User: The target is adenylate kinase from Chloroflexota, and the binder is a nanobody.

Target sequence: MSTADSNFPLGRRISVEGKGGKTTLSKALAKRFGLDFIEQDAIRHQANWVELPLEEHREVLRERFSAADEGWVSDGNYSAVKDMVMADVDTVIVLEFSLKVMMWRTFKRTLKRSFTRKVLWNGNREDWWTSFFSRESVLYDIWIRRDQFRLYALRTRDGMRDNVELIVIRTPKELNAFYEKYGLVRE

Starting design: QVQLQESGGGLVQAGGSLRLSCAASGITISDYILAWYRQTPGKQRERIAIIHRTGKAFYVDSVKGRFTISRDDAKNTMYLQMNSLIPEDTAVYYCNLERYKSRGTEEFWGRGTQVTVSS

This is the structural model for those sequences.
Amino acid sequence: MSTADSNFPLGRRISVEGKGGKTTLSKALAKRFGLDFIEQDAIRHQANWVELPLEEHREVLRERFSAADEGWVSDGNYSAVKDMVMADVDTVIVLEFSLKVMMWRTFKRTLKRSFTRKVLWNGNREDWWTSFFSRESVLYDIWIRRDQFRLYALRTRDGMRDNVELIVIRTPKELNAFYEKYGLVRE
Amino acid sequence: QVQLQESGGGLVQAGGSLRLSCAASGITISDYILAWYRQTPGKQRERIAIIHRTGKAFYVDSVKGRFTISRDDAKNTMYLQMNSLIPEDTAVYYCNLERYKSRGTEEFWGRGTQVTVSS
């Protein structure tokens, strides 16, 4: 059990992982507790959309950790740097929404986009259906990888040190309760 | 006031070598990540080499094996050794210092030095 300072009830080094609002939560945690926000996607992607090499991503992250005097919140699911994050983390928060919730939220977003001016401007009903049901749609991708989504928290727990707190948030209601509990504000 | 002064640029024949230097004043480079950028007319500025505080260096593919970035923290200077130069290396070369701070980044740029590789 972690012996958290009352000013840092989740410790000083927090990883937010999974799907469904991790960046918003990570920013809220960093602001609430005065921690450095580290967005792994921003480190990974350089100008001109070139991905940073693995070894260089690791060096940048090392520099970011060294500069984070008060602690940090890491936002990202990159296996390439997961060992570095897990070596120093105090609390891991996993957003593990159920398959039904993930499918429904993605479905609603896909419907909104499919009824936009782009679909109507293209004048092609097949584009609407192709976007909705295609193998490359986000819905299809979630379905194909459904076992990976369900097992994420278990795999994360297997790799954790004994003194690390794991918090799993499985529903939007639980997420809202988490925001209330720690006095977090959505940006 | 922080100043970065590049030197060692100029005209060189293809296949030749140059060594660029970037001397810093008003700042201690040992706390910084160091990089060289270059810019050809009509193109965006490109980072070609970077060396971290640990001494680890990384290069873009077009210069890997030919260019070597180094730092001499005691002399407050960084270097770019440029070997086997080709006309495509013709550009203005800039030194860059960057460090992460608890809330943001601190970055400094040199004024640039011209390197011209004749065929």

How does it sit?

Advisor: The structures and binding outcomes here all come from prediction, and none from measurement. Numbering is sequential along each chain, with no antibody scheme.

The binder lies against an acidic, helical stretch of the target. Its Arg47, Lys56 and Arg53 form salt bridges with the target's Glu56, Glu59 and Glu63, respectively. Binder residues Ile33, His52, Phe58 and Tyr100 pack along that stretch, while Thr54 and Ser102 add hydrogen bonds.

User: The first candidate combines K101P and S102N in CDR3. Lys101 grazes the target's Asp36 and Ala67, and Ser102 hydrogen-bonds to that aspartate. Does the pair sacrifice binding strength?

Advisor: Yes, predicted strength falls sharply, and no reliable pose emerges. Proline may constrain the loop badly, but the two effects cannot be separated here.

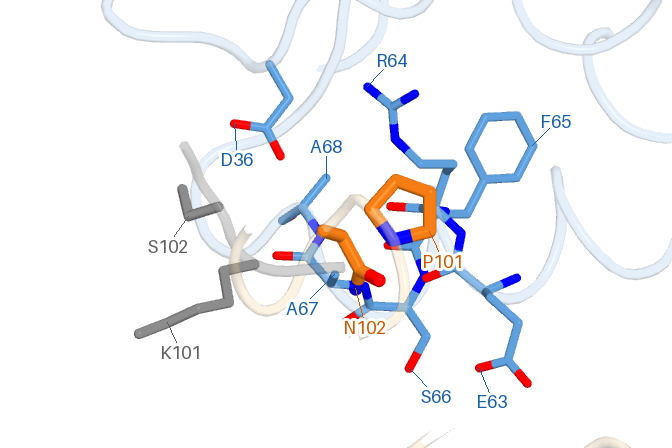
K101P and S102N overlaid on the starting pose near target Asp36 and Ala67, with old side chains gray, new ones orange and target residues blue. The close-ups each come from a single predicted structure, whose polar contacts are dashed; the text follows the consensus of the predictions, so the two can differ.

User: Does S102R, replacing that same partner of the target's Asp36, make this a better binder?

Advisor: No, a far worse one in the prediction, with no dependable placement. Arginine could in principle pair with aspartate, but its long side chain may not fit where serine does.

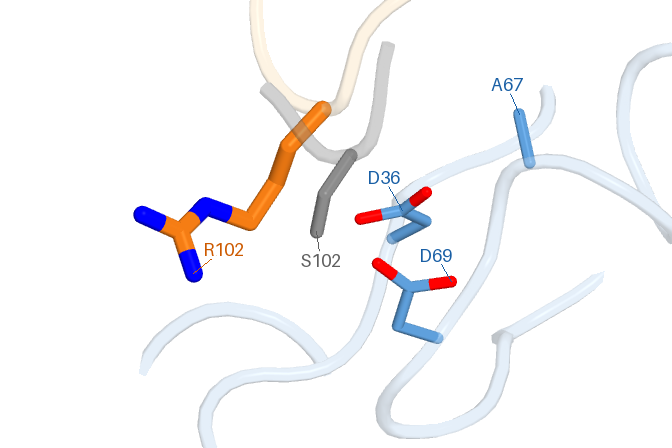
S102R overlaid on the starting pose near target Asp36, Ala67 and Asp69.

User: Ile33 in CDR1 packs against the target's Glu63. Can I33V be regarded as beneficial for engagement?

Advisor: No, it is predicted to be detrimental. Valine still meets Glu63, but with one carbon fewer it probably covers the glutamate's hydrocarbon stem less well.

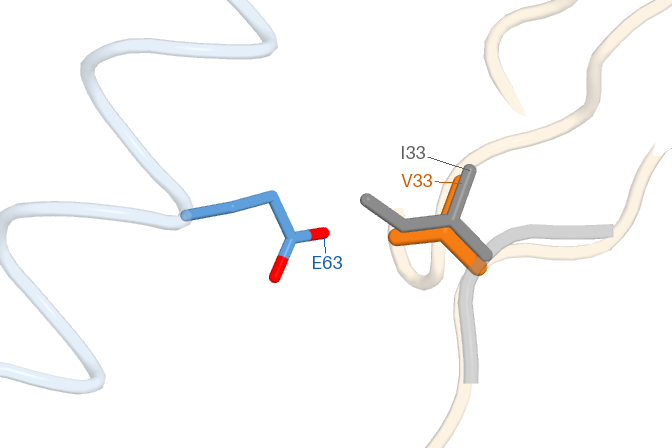
I33V beside target Glu63.

User: Phe58 in CDR2 rests on the target's Glu55, Glu56 and Glu59. Does F58W cost binding strength?

Advisor: Yes, the computed loss is large, and the pose becomes uncertain. Tryptophan's double ring may be too broad for a site that suits phenylalanine.

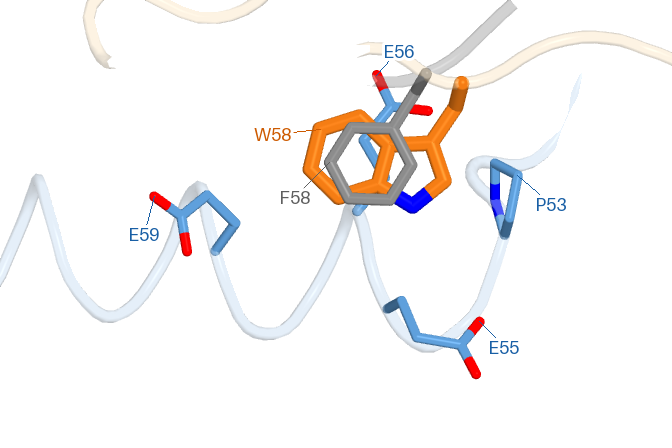
F58W near target Pro53, Glu55, Glu56 and Glu59.

User: Ile50 in CDR2 only brushes the target's Glu56, while Ser102 bonds to its Asp36. Do I50S and S102T make a better binder?

Advisor: No, a much worse one is predicted, without a credible pose. Serine may remove hydrophobic support beneath CDR2, though either substitution could be responsible.

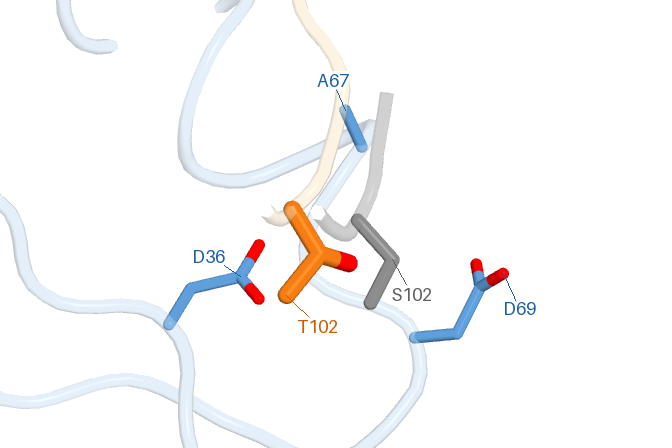
S102T overlaid on the starting pose near target Asp36, Ala67 and Asp69.

User: Is S102T alone, at that contact with the target's Asp36, beneficial?

Advisor: No, it is modelled as detrimental, though less so than the pair, suggesting that I50S adds harm. The pose is again unreliable. Threonine keeps a hydroxyl, but its branching may disturb the loop.

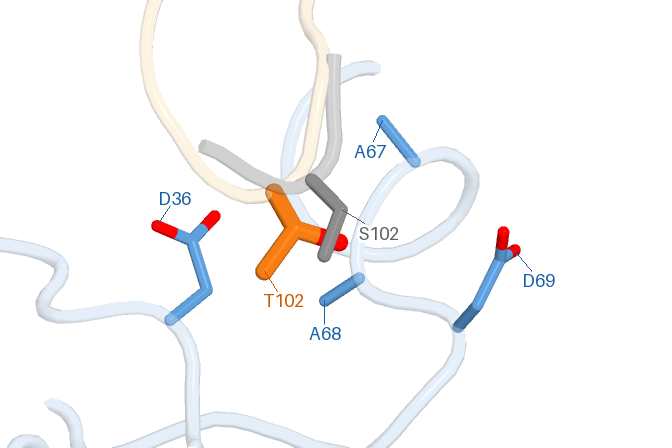
S102T near target Asp36, Ala67 and Asp69.

User: Thr54 in CDR2 hydrogen-bonds to the target's Glu59, as Ser102 does to its Asp36. Do T54V and S102R sacrifice strength?

Advisor: Yes, predicted strength drops steeply, with no convincing pose. Valine lacks the hydroxyl for that bond, but S102R is already very damaging alone, so valine's share is unknown.

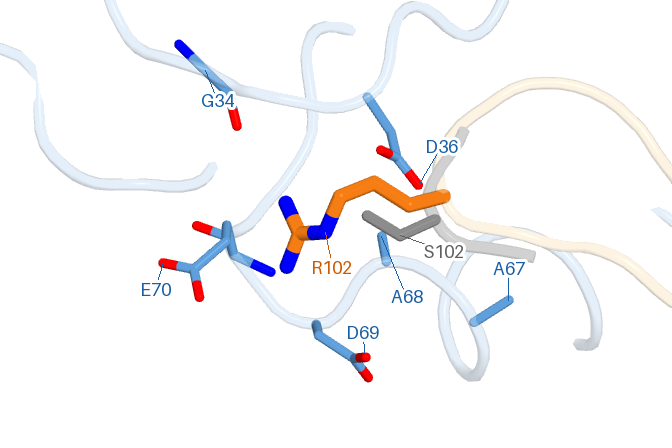
S102R overlaid on the starting pose near target Asp36, Asp69 and Glu70.

User: Thr54 and Phe58 both touch the target's Glu59. Do T54Y and F58Y improve the binder?

Advisor: No, it is predicted to be far worse and cannot be placed with confidence. Both side chains grow, which may crowd the target helix, but neither is isolated.

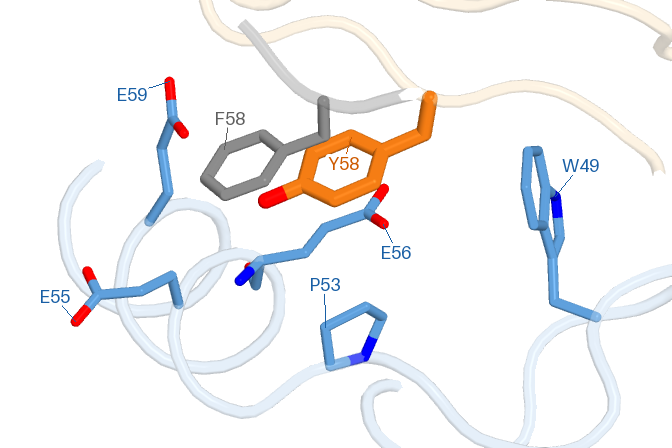
F58Y near target Trp49, Glu55, Glu56 and Glu59.

User: His52 in CDR2 packs against the target's Glu59 and Val60. Does H52N benefit engagement?

Advisor: No, it is strongly detrimental in the model, leaving no trustworthy pose. Asparagine remains polar but lacks a ring, so this position probably needs the packing surface.

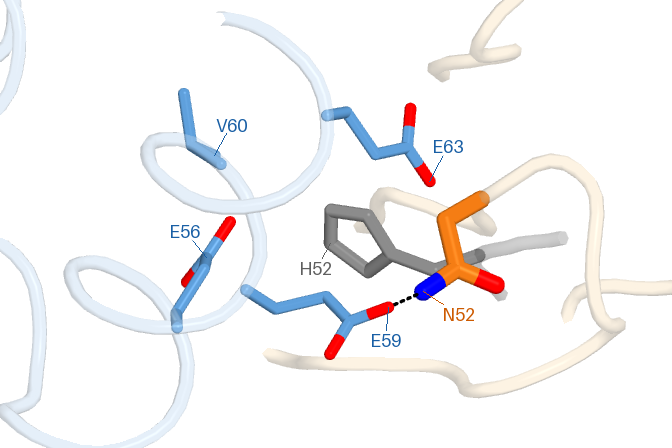
H52N near target Glu56, Glu59, Val60 and Glu63.

User: Ile50 skims the target's Glu56, and Arg53 in CDR2 packs and forms a salt bridge with its Glu63. Do I50V and R53Y give up strength?

Advisor: Yes, a great deal by prediction, and the pose is unresolved. Losing arginine's positive charge is a plausible cause, although valine may contribute.

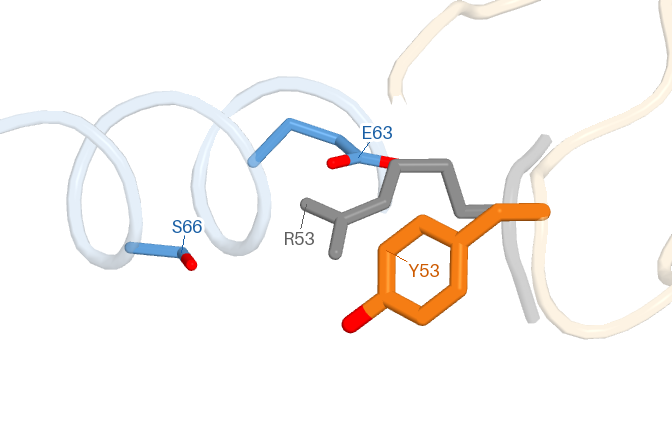
R53Y overlaid on the starting pose near target Glu63 and Ser66.

User: Thr54 bonds to the target's Glu59, whereas Glu98 in CDR3 has no consistent target contact. Do T54S and E98L make a better binder?

Advisor: Yes, they are predicted to, and this candidate becomes the current lead. Ser54 keeps the bond to Glu59, and Leu98 also has no lasting contact. The binder's Lys56 now lies near the target's like-charged Arg62, so the contacts do not explain the gain. Shedding a negative charge may help against an acidic surface, but neither substitution can be credited alone.

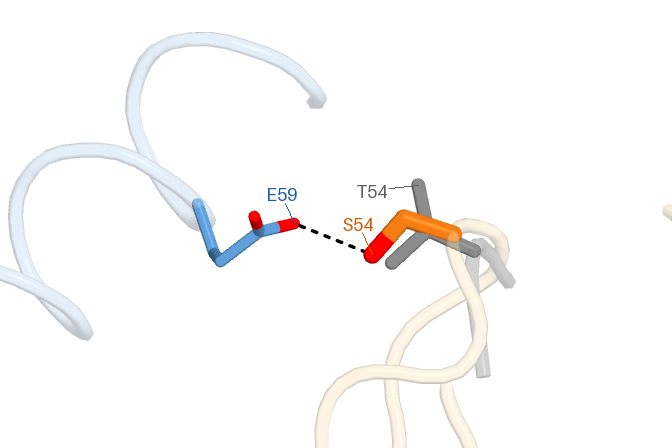
T54S beside target Glu59.

User: In the current lead, Lys101 and Ser102 both just graze the target's Asp36 and Ala67. Are K101M and S102N beneficial?

Advisor: No, the pair is inconsequential for predicted binding, so the lead stands. Met101 brushes the target's Ala67, while Asn102 makes a backbone-to-backbone hydrogen bond with it and also bonds to the backbone of target Asp69. The binder's Arg103 gains packing against target Gly34, Leu35 and Asp36. These extra contacts bring no clear gain. Asparagine's tolerance here hints that proline is the first candidate's problem, though the backgrounds differ.

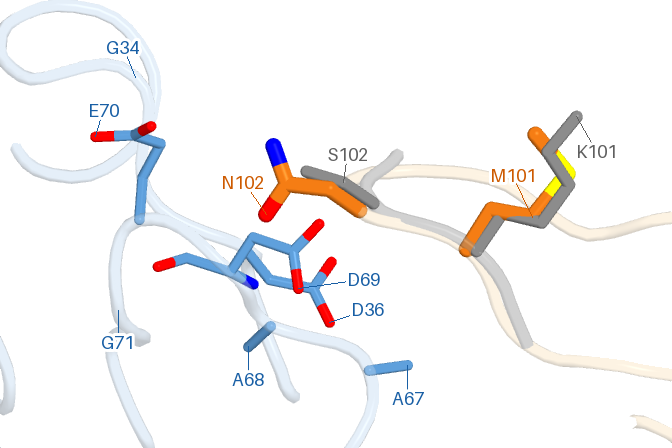
K101M and S102N near target Gly34, Asp36, Ala67 and Asp69.

User: Phe58 covers the target's Glu55, Glu56 and Glu59, and Ser102 lightly touches its Asp36 and Ala67. Do F58I and S102T sacrifice strength?

Advisor: Yes, the predicted loss is severe, with no settled pose. Isoleucine probably cannot reproduce a flat ring's packing, but S102T also hurts the starting design, so the blame may be shared.

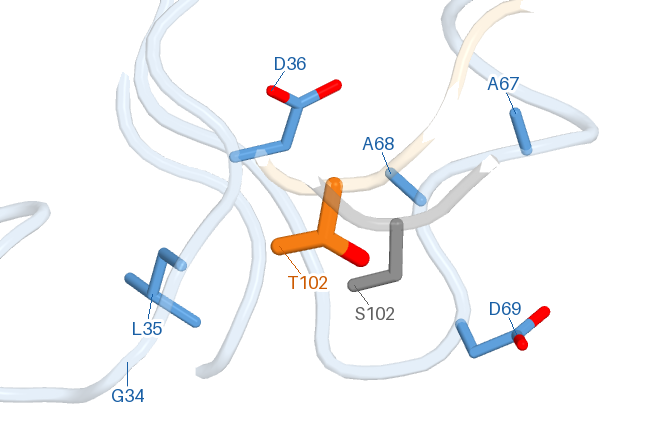
S102T near target Leu35, Asp36, Ala67 and Asp69.

User: Tyr100 in CDR3 packs on the target's Val60, Glu63 and Arg64 and, in this lead, hydrogen-bonds to its Gln46. Phe58 sits on the same three glutamates. Do F58Y and Y100E make a better binder?

Advisor: No, a far worse one is expected, and no firm pose appears. Glu100 would trade a ring for a negative charge near the target's Glu63, a likely penalty. F58Y appears only in pairs, so its own effect remains open.

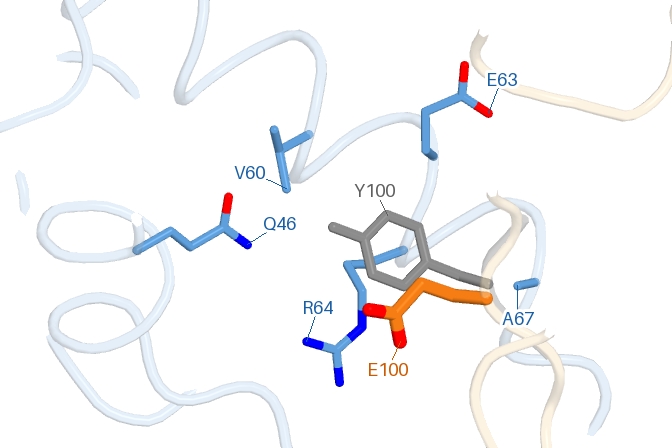
Y100E overlaid on the lead's pose near target Gln46, Val60, Glu63 and Arg64.

User: Can H52Y, replacing the histidine against the target's Glu59 and Val60, be regarded as beneficial?

Advisor: Yes, it is predicted to be beneficial, and it joins T54S and E98L in the current lead. Tyr52 keeps both contacts and adds packing and a hydrogen bond with the target's Glu56. A longer aromatic side chain with a hydroxyl seems to suit this spot, consistent with ringless asparagine faring poorly.

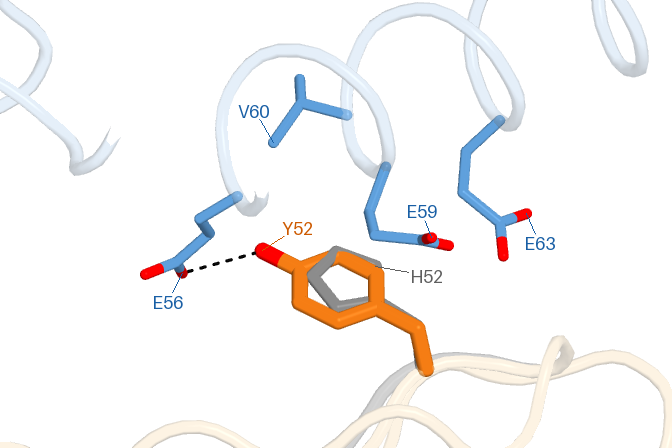
H52Y near target Glu56, Glu59, Val60 and Glu63.

User: Tyr32 in CDR1 makes no regular target contact, and Lys101 skims the target's Asp36 and Ala67. Do Y32F and K101E cost strength?

Advisor: No, predicted strength is about preserved, and the lead is unchanged. Phe32 has no persistent contact either, and Glu101 makes the same faint ones as lysine. Both positions seem peripheral, which would explain why even a charge reversal is tolerated.

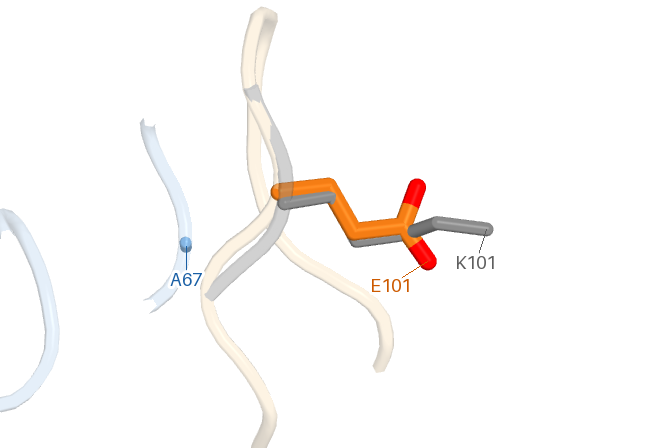
K101E beside target Ala67.

User: Ile50 lightly touches the target's Glu56, and Ser102 its Asp36 and Ala67. Do I50L and S102L make a better binder?

Advisor: No, a much worse one in the prediction. Leu50 still only brushes Glu56, while Leu102 packs against Asp36. Covering a carboxylate with a nonpolar side chain may be costly, or leucine may unsettle CDR2; the pair cannot tell us which.

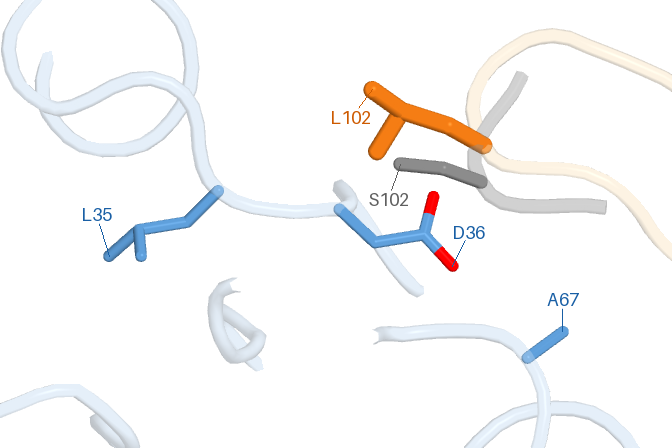
S102L near target Leu35, Asp36 and Ala67.

User: Which design is best overall?

Advisor: The one carrying H52Y, T54S and E98L. It is predicted to bind far better than the start, with moderate confidence in the modelled interface.

Final design: QVQLQESGGGLVQAGGSLRLSCAASGITISDYILAWYRQTPGKQRERIAIIYRSGKAFYVDSVKGRFTISRDDAKNTMYLQMNSLIPEDTAVYYCNLLRYKSRGTEEFWGRGTQVTVSS

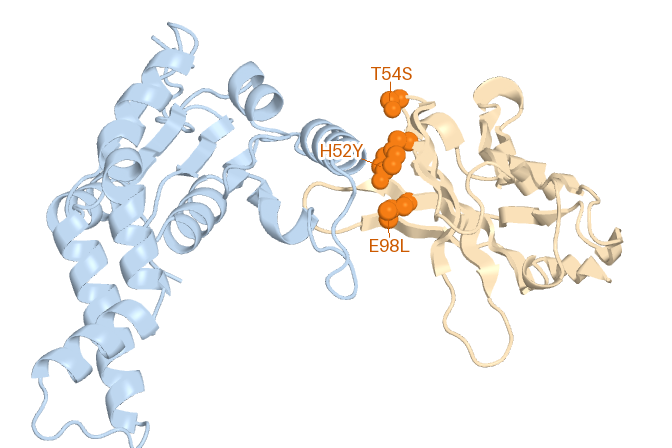
The final complex, with the target pale blue, the binder pale orange and side chains that differ from the start as orange spheres.

User: What does this target want from a binder?

Advisor: The predictions favor positive charges and rings along the target's acidic helix. The binder's Arg47, Lys56 and Arg53 pair with target Glu56, Glu59 and Glu63, and Arg53 also hydrogen-bonds to target Ser66. For packing, they favor binder Tyr52, Phe58 and Tyr100, plus isoleucine over valine at 33. A small hydroxyl side chain at binder position 54 keeps the bond to target Glu59, with Ser54 and Leu98 supported only as a pair.

On the binder, the predictions argue against asparagine at 52, tryptophan at 58, and arginine or threonine at 102, where serine is the safest choice. Evidence from paired substitutions also cautions against replacing Ile50 or Arg53, and against glutamate at 100, proline at 101 or leucine at 102.